A binder for this site on a phage tail protein from Rhodobacterales has to fit a largely helical surface, where glycine, alanine and threonine lie among a few larger nonpolar and charged residues. The chemical problem is to cover that uneven surface closely while leaving no buried polar group without a partner.

The target sequence, possibly a single domain of the protein, is MTQLVLNALTDHYNRLRLQCYVVPGITQADGGPLEIYYDPPTNAQGNEIQTRAKGNTALTTLYTVLLLAKDKDGNRLFDDSAGTVQALTENVPGRVLTGIAAAIMTFSDGAKLGNSSSPAPTPDLSTG

The starting binder, a nanobody, is EVQLQASGGGFVQPGGSLRLSCAASGSISSIGIVGWFRQAPGKEREFVSAITTRLVPLSYYADSVKGRFTISRDNSKNTVYLQMNSLRAEDTATYYCAPVKDILNPLADVYWGQGTQVTVSS

This is the structural model for those sequences.
């Protein structure tokens, strides 16, 4: 029954994909807000981030964004080339990267039985 | 509902160190982000530091404490720590820990429980 359990876990994960963070104060060229999408991070992705960052706090933030930020279609926004790392380090304010990385690491995990918005209320009381 | 309790304050000379603890009544991973805050008498409330509580720890610091304070956590003990080194008189305050809803506006809508007093004086 290993495959039946794996299918159920995978289906649960797939329902939680493409959560969205609206980056405050930044608009795209078309005038719409900048939206960053992400899936719940997996343990493998967490291990990759920590391996690359080697305990450096700024690099942990950088690699969280670089490896996990996606567009609305689920494609990664950033490759991990040296040029992309340099651009994120030099041309993006640290507070912007912090906001994105924190949103990714506060992902909804569906703990509320899947019948309401994510763990915080304004549940209809949104957490933000 | 998870409650947070700050402890570990005390009296210390300038240049000294203290470690504060923020113990949760349940799982800190359910909170998402835990922050440290402080308020000295007659002064505005001030954000000090925050840490995410799931999977990869991401840490954030107010400019006034960067390089001197280190936030960490141990999820198996449901506790967040603030290591305060190179303490100065201006660090004297009551310190509080609380959930953070928005890391970019960490003082918004914070419920403050009981704090722990840190006094830095020669």
């Amino acid at each position: 029954m290993t495959q039946l359990v794996l299918n159920a876990l995978t289906d649960h994960y797939n329902r939680l994909r493409l959560q969205c963070y609206v980056v405050p104060g930044i608009t795209q060229a078309d005038g719409g807000p900048l939206e960053i999408y992400y899936d719940p991070p997996t343990n493998a992705q967490g291990n990759e981030i920590q391996t690359r960052a080697k305990g450096n706090t700024a690099l942990t933030t950088l690699y969280t964004v670089l490896l996990l930020a996606k567009d609305k279609d689920g494609n990664r926004l950033f490759d991990d080339s040296a040029g992309t790392v340099q651009a994120l380090t030099e041309n993006v304010p640290g507070r912007v990267l912090t906001g994105i990385a924190a949103a990714i690491m506060t992902f909804s995990d569906g703990a509320k039985l899947g019948n309401s918005s994510s763990p915080a209320p304004t549940p209809d009381l949104s957490t933000g | 509902e998870v409650q947070l309790q700050a402890s570990g304050g005390g009296f210390v000379q300038p240049g000294g160190s203290l470690r504060l603890s923020c113990a949760a009544s349940g799982s800190i991973s359910s909170i998402g982000i835990v922050g440290w805050f402080r308020q000295a008498p007659g002064k505005e409330r001030e954000f000090v530091s925050a840490i995410t509580t799931r999977l990869v720890p991401l840490s954030y610091y107010a400019d006034s404490v960067k390089g001197r304070f280190t936030i960490s956590r141990d999820n198996s003990k449901n506790t967040v720590y603030l290591q305060m080194n190179s303490l100065r008189a201006e660090d004297t305050a009551t310190y509080y820990c609380a959930p953070v809803k928005d890391i970019l506006n960490p003082l918004a809508d914070v419920y403050w429980g009981q704090g722990t007093q840190v006094t830095v004086s020669s």

All structures and effects here are computed, by comparing predicted interfaces, and none is measured. Numbering is sequential along each chain and follows no antibody scheme. Each variant is made from the template, the best design up to that point, and replaces it only if predicted to be better.

Against the target, L55W makes for a much worse predicted binder. In the starting design, Leu55 of CDR2 rests against the target's Pro41, Asn43 and Gly46, where a loop meets a helix. With tryptophan there, no reliable binding arrangement emerges. The rigid indole is probably too large for this spot, and the starting design remains the template.

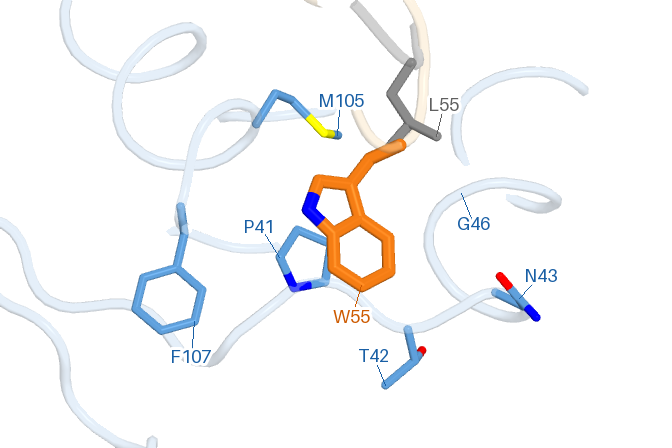
L55W near the target's Pro41, Asn43 and Gly46, with the old side chain in gray, the new one in orange and target residues in blue. These views use one predicted model apiece and draw its polar contacts as dashes; the text counts only contacts that most of the models share.

The G32L variant's modelled grip on the target is tighter than before. Gly32 in CDR1 only grazes the target's Thr106, whereas leucine makes real contact with it, and the binder's position adjusts. Threonine offers a methyl group to a nonpolar neighbor, so added burial is a plausible cause, though the adjustment may also contribute. G32L joins the template.

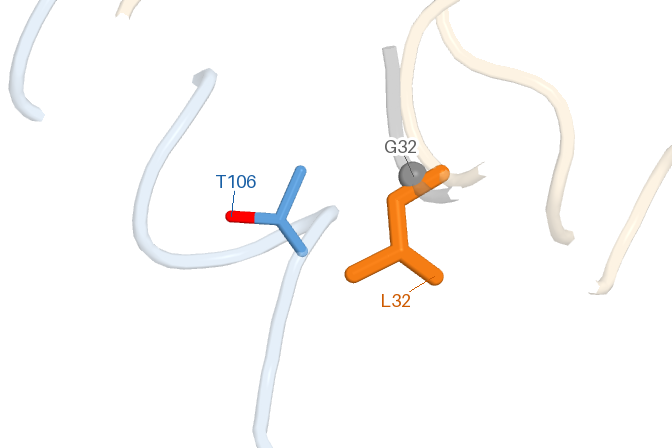
G32L beside the target's Thr106.

The binder is changed by L58I. What follows for predicted binding is severe impairment. Leu58 of CDR2 lies against the target's helical residues Thr60, Ala101 and Met105, but the isoleucine variant cannot be placed with confidence. The two side chains are the same size, which suggests that branching next to the backbone fits poorly in this template. The change is dropped.

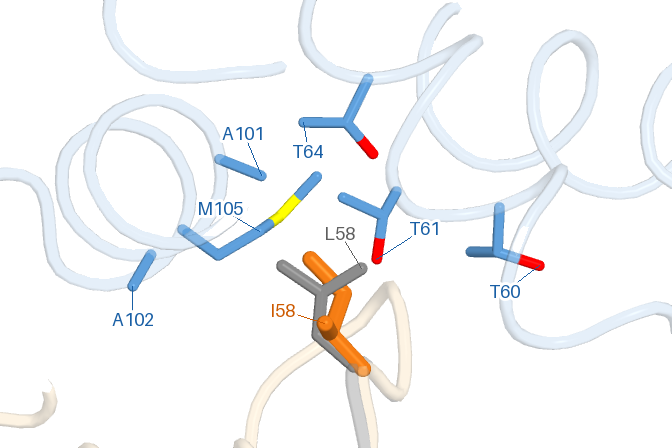
L58I overlaid on the template's pose, near the target's Thr60, Ala101 and Met105.

T52L makes for a far weaker binder in the prediction. Thr52 of CDR2 touches the target's Met105, and the leucine variant has no dependable docked structure. Although leucine is a natural partner for methionine, it is longer than threonine and lacks the hydroxyl, so it may crowd the contact or disturb the binder's loop.

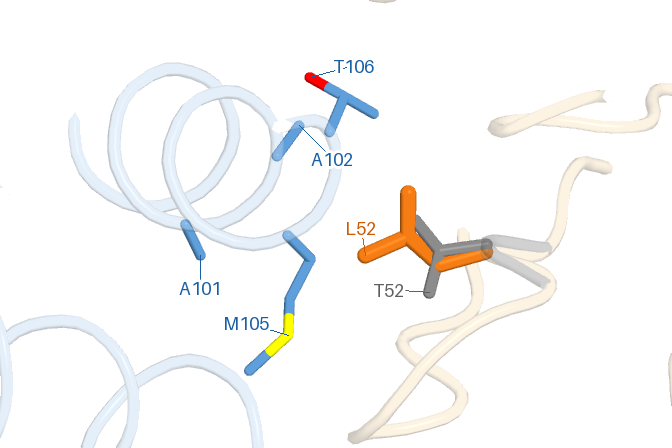
T52L overlaid on the template's pose, near the target's Ala102, Met105 and Thr106.

The I33N variant's predicted grip is much looser than the template's. Ile33 in CDR1 shares the target's Thr106 with its neighbor Leu32, and with asparagine the complex becomes uncertain. An amide is costly to remove from water unless it finds hydrogen-bond partners, so it probably substitutes poorly for this nonpolar contact.

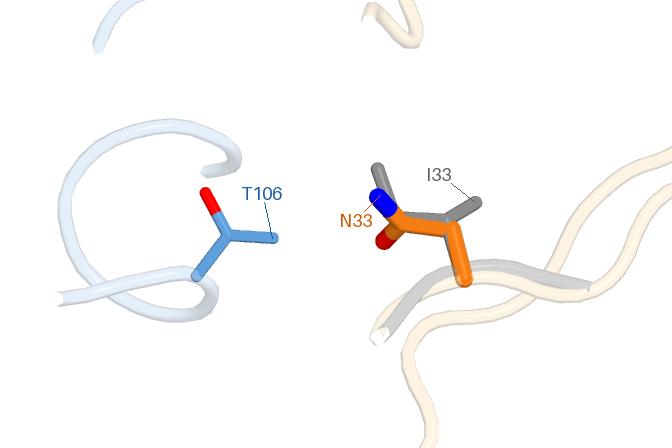
I33N overlaid on the template's pose, beside the target's Thr106.

With L104W, what follows for computed binding is a large loss. Leu104 of CDR3 sits against the target's Arg95 and Gly99, and its backbone forms a hydrogen bond with Arg95. The tryptophan variant yields no trustworthy complex. Glycine lets a side chain come close to the helix, and a bulkier group could push both that side chain and its backbone out of place.

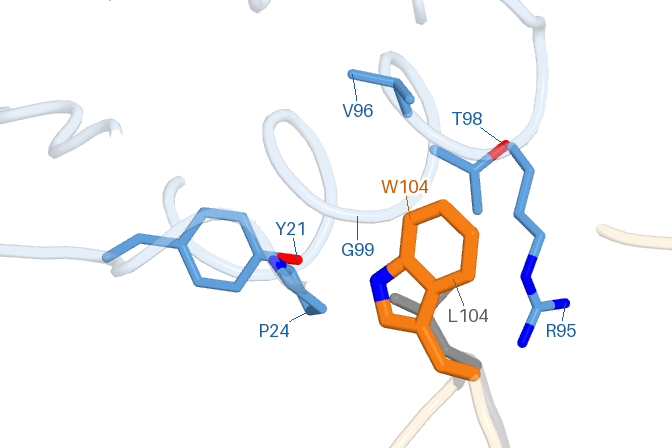
L104W overlaid on the template's pose, near the target's Pro24, Arg95 and Gly99.

Against the target, L104F makes for a much poorer predicted binder. Phenylalanine is smaller than tryptophan, yet again no credible arrangement replaces leucine's contacts with the target's Arg95 and Gly99. Together the two variants suggest that a flat, rigid ring does not suit this position, however hydrophobic it is. The template keeps Leu104.

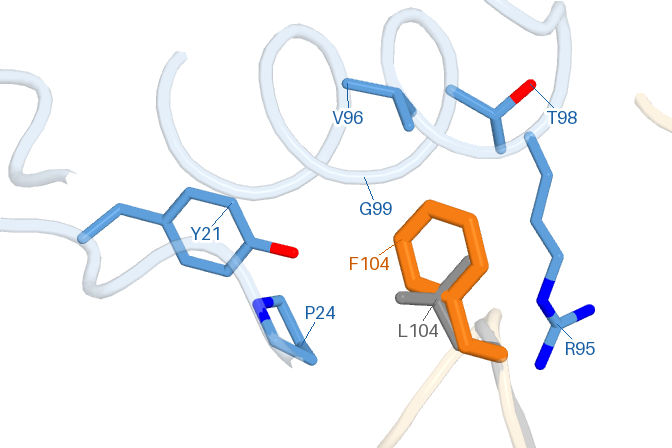
L104F overlaid on the template's pose, near the target's Tyr21, Arg95 and Gly99.

The L55V variant's hold on the target is predicted to be much tighter than before. In the template, Leu55 touches the target's Pro41 and Asn43. Valine keeps Pro41, leaves Asn43 and meets Met105 and Phe107, exchanging a polar neighbor for nonpolar ones. The shorter side chain apparently settles into a hydrophobic patch, in keeping with the poor result for tryptophan. The template now carries G32L+L55V.

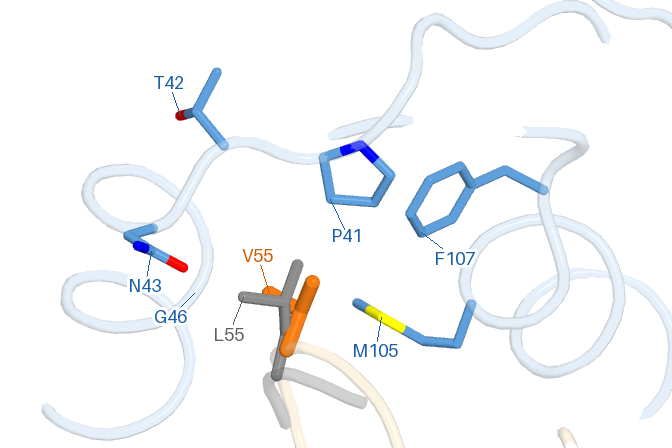
L55V among the target's Pro41, Asn43, Met105 and Phe107.

The binder is changed by V56Y, and modelled binding is heavily impaired. Val56 of CDR2 nestles among the target's Gly46, Ile49, Gln50 and Met105, while the tyrosine variant finds no convincing placement. A valine already so well surrounded probably leaves too little room for a phenol ring.

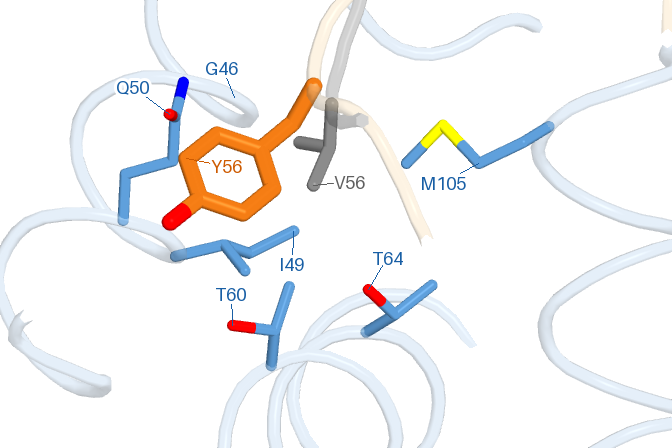
V56Y overlaid on the template's pose, near the target's Gly46, Ile49, Gln50 and Met105.

K101R makes for an essentially unchanged binder in the prediction. Neither the original lysine nor the arginine at this CDR3 position makes a consistent contact with the target. Both are long and positively charged, so a neutral result is reasonable, and the template retains Lys101.

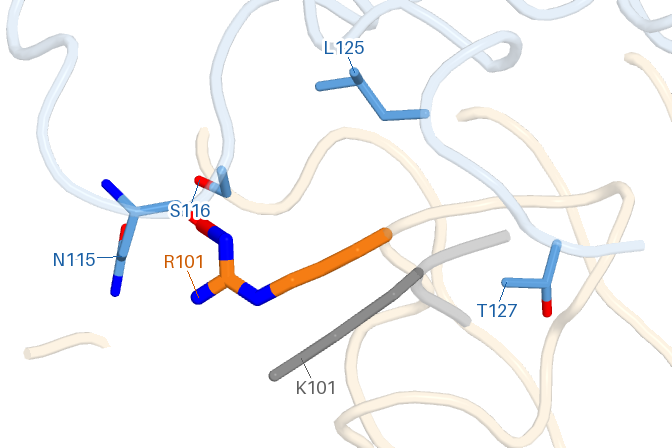
K101R with the target's Asn115, Ser116, Leu125 and Thr127.

The V55F variant's computed grip is far looser than before. Phenylalanine keeps valine's contacts with the target's Pro41 and Met105, loses Phe107, and reaches Thr42, Asn43 and Gly46. Elsewhere, the binder's Val56 parts from the target's Ile49, and its Ile103 from the target's Ala102. The ring seems to gain its wider reach by unseating other parts of the interface. At position 55, the predictions thus prefer valine to leucine, and disfavor both aromatic residues tested.

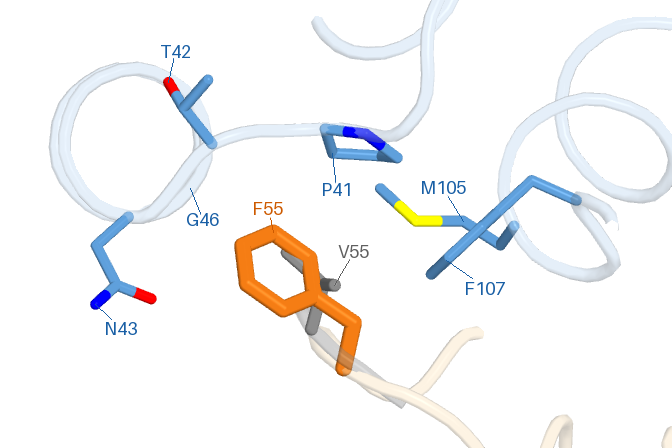
V55F among the target's Pro41, Thr42, Asn43, Gly46, Met105 and Phe107.

What follows from P57H is a steep fall in predicted binding. Pro57 of CDR2 only brushes the target's Gln50 and Thr60, yet the histidine variant has no well-defined bound position. Such light contacts hardly explain the result. Proline restricts the backbone, and it may hold the binder's neighboring Val56 and Leu58 in register.

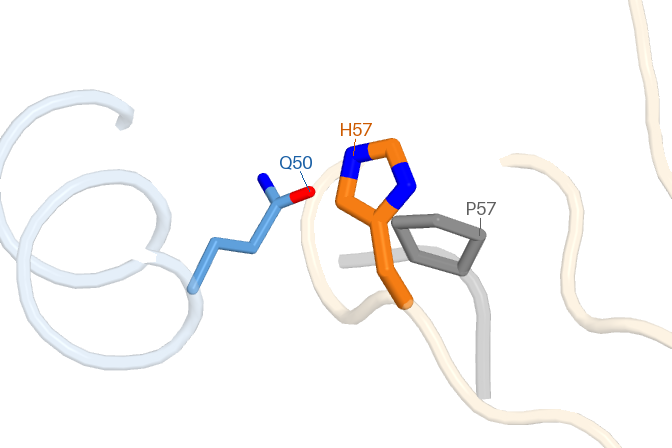
P57H overlaid on the template's pose, beside the target's Gln50.

Against the target, K101N makes for a much worse modelled binder. Asparagine, like lysine, has no lasting partner on the target, but the binder moves somewhat on the surface. The contacts do not account for the loss. Because arginine is tolerated here, length or positive charge may matter indirectly, perhaps through the shape of CDR3.

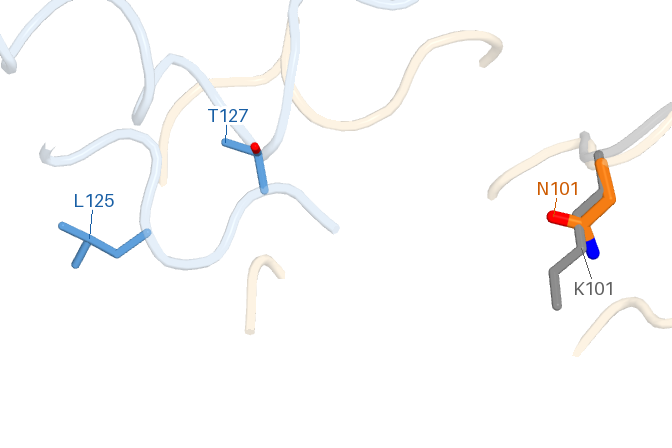
K101N with the target's Leu125 and Thr127.

The V100Y variant's grip is expected to be much looser than the template's. Val100 of CDR3 does not engage the target in any stable way. Tyrosine meets Pro123, near the end of the target chain, but does so with the binder docked differently. Rings often stack well on proline, but this contact apparently cannot make up for leaving the earlier arrangement.

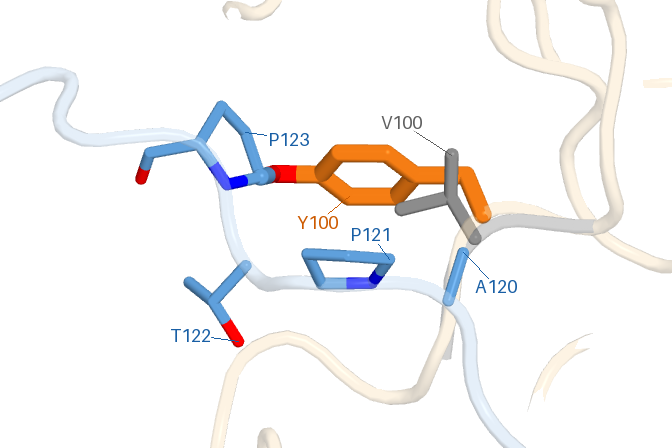
V100Y near the target's Pro121, Thr122 and Pro123, with the old binder overlaid on the new pose.

The binder is changed by R54H. What follows is a major impairment of predicted binding. Arg54 of CDR2 forms a salt bridge with the target's Asp109, lies against Phe107 and donates a hydrogen bond to the Phe107 backbone. With histidine, no secure complex is found. Being shorter and mostly uncharged at neutral pH, histidine is unlikely to reproduce these interactions with the target's loop.

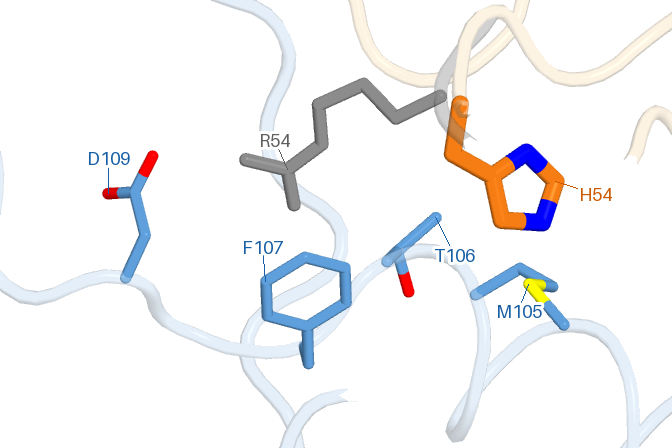
R54H overlaid on the template's pose, near the target's Phe107 and Asp109.

I31L makes for a binder predicted to be about as good as the template. Neither isomer at this CDR1 position keeps in regular touch with the target, although the binder's placement changes somewhat. The exchange preserves size and hydrophobicity and brings no evident benefit, so Ile31 stays.

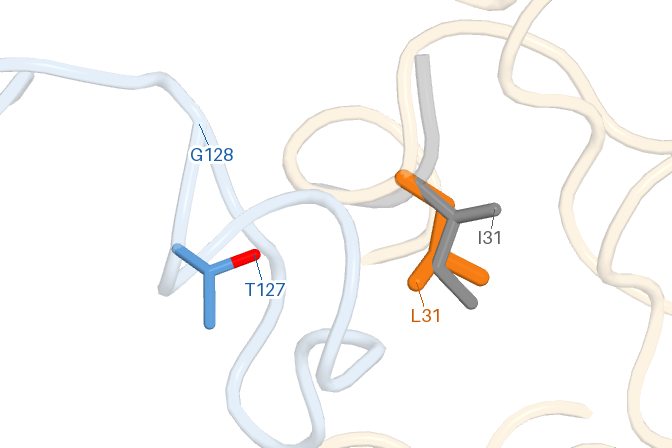
I31L with the target's Thr127 and Gly128.

The L58I variant, now made from G32L+L55V, has a tighter predicted grip than its template. Isoleucine keeps leucine's contacts with the target's Ala101 and Met105, gives up Thr60 and adds Thr64 and Ala102. As the binder resettles, its Thr52 reaches the target's Ala102, and its framework residue Tyr60 gains a hydrogen bond and side-chain contact with the target's Arg95. In exchange, the binder's Val56 and Ile103 lose the target's Gln50 and Thr98, respectively.

The earlier template, in which this same change is strongly unfavorable, differs only in having leucine at position 55. The effect of Ile58 therefore depends on that position, perhaps because the smaller valine lets CDR2 seat itself in a way that accommodates the branch. The template becomes G32L+L55V+L58I.

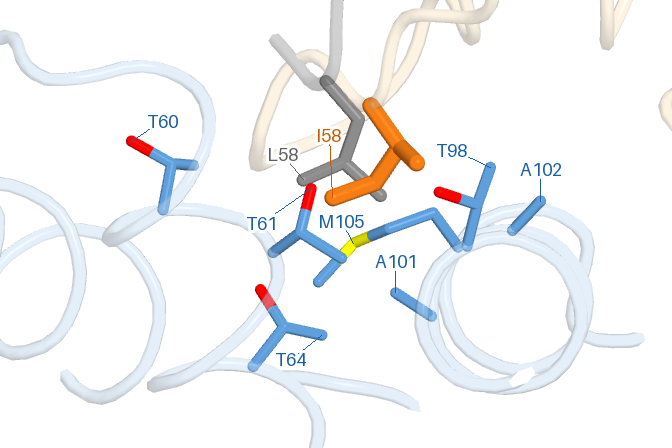
L58I among the target's Thr60, Thr64, Ala101, Ala102 and Met105.

When R54H is applied to this template, what follows for computed binding is a large impairment. Arg54 still pairs with the target's Asp109 and engages both the side chain and the backbone of Phe107, and the histidine variant again lacks a reliable bound structure. The same result in both backgrounds supports a need for arginine's reach and charge.

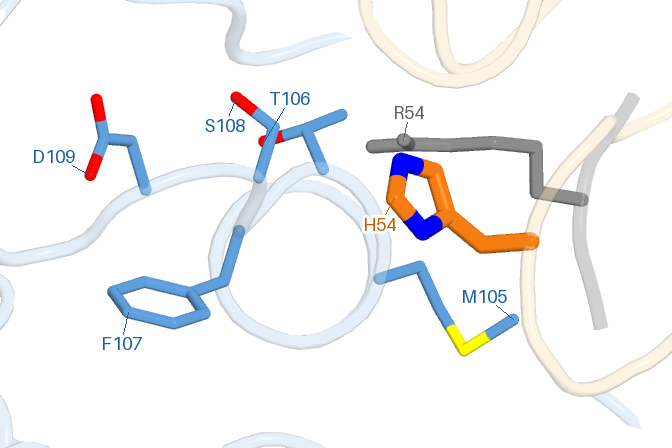
R54H overlaid on the template's pose, near the target's Phe107, Ser108 and Asp109.

The best design overall is G32L+L55V+L58I, which has a confidently modelled interface and is predicted to bind far better than the starting nanobody.

Its sequence is EVQLQASGGGFVQPGGSLRLSCAASGSISSILIVGWFRQAPGKEREFVSAITTRVVPISYYADSVKGRFTISRDNSKNTVYLQMNSLRAEDTATYYCAPVKDILNPLADVYWGQGTQVTVSS

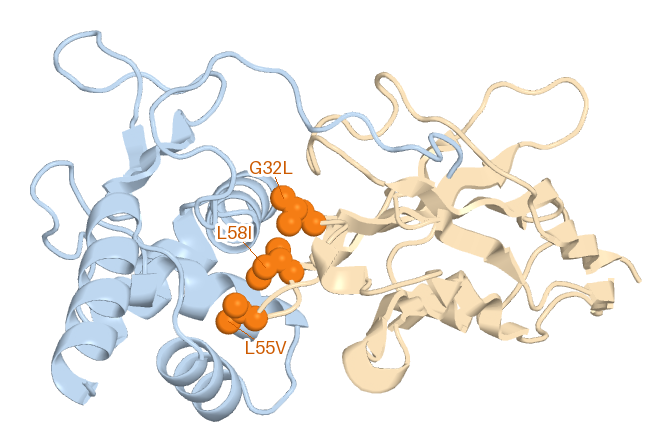
The whole final complex, with the target in pale blue, the binder in pale orange and the side chains that differ from the start as orange spheres.

For this target, the predictions favor compact side chains gathered around its Met105, mostly from CDR2. The binder's Thr52 and Ile58 also cover the target's Ala102, Val55 reaches Pro41, and Val56 meets Gly46 and Ile49. Isoleucine at position 58 is favored with Val55 but not with Leu55. Aliphatic residues suit the neighboring contacts too: the binder's Leu32 and Ile33 against the target's Thr106, Ile103 against Ala102, and Leu104 against Arg95 and Gly99. Polar anchors complete the interface, with the binder's Arg54 engaging the target's Asp109 and Phe107, and its Tyr60 and Leu104 backbone hydrogen-bonding to the target's Arg95.

The predictions disfavor aromatic rings at binder positions 55, 56, 100 and 104, leucine at 52, asparagine at 33 and histidine at 54. They also favor keeping Pro57 and a long, basic residue at 101, although these make little or no direct contact. Added bulk helps where glycine leaves the target's Thr106 within reach, but elsewhere the modelled site rewards close fit over size.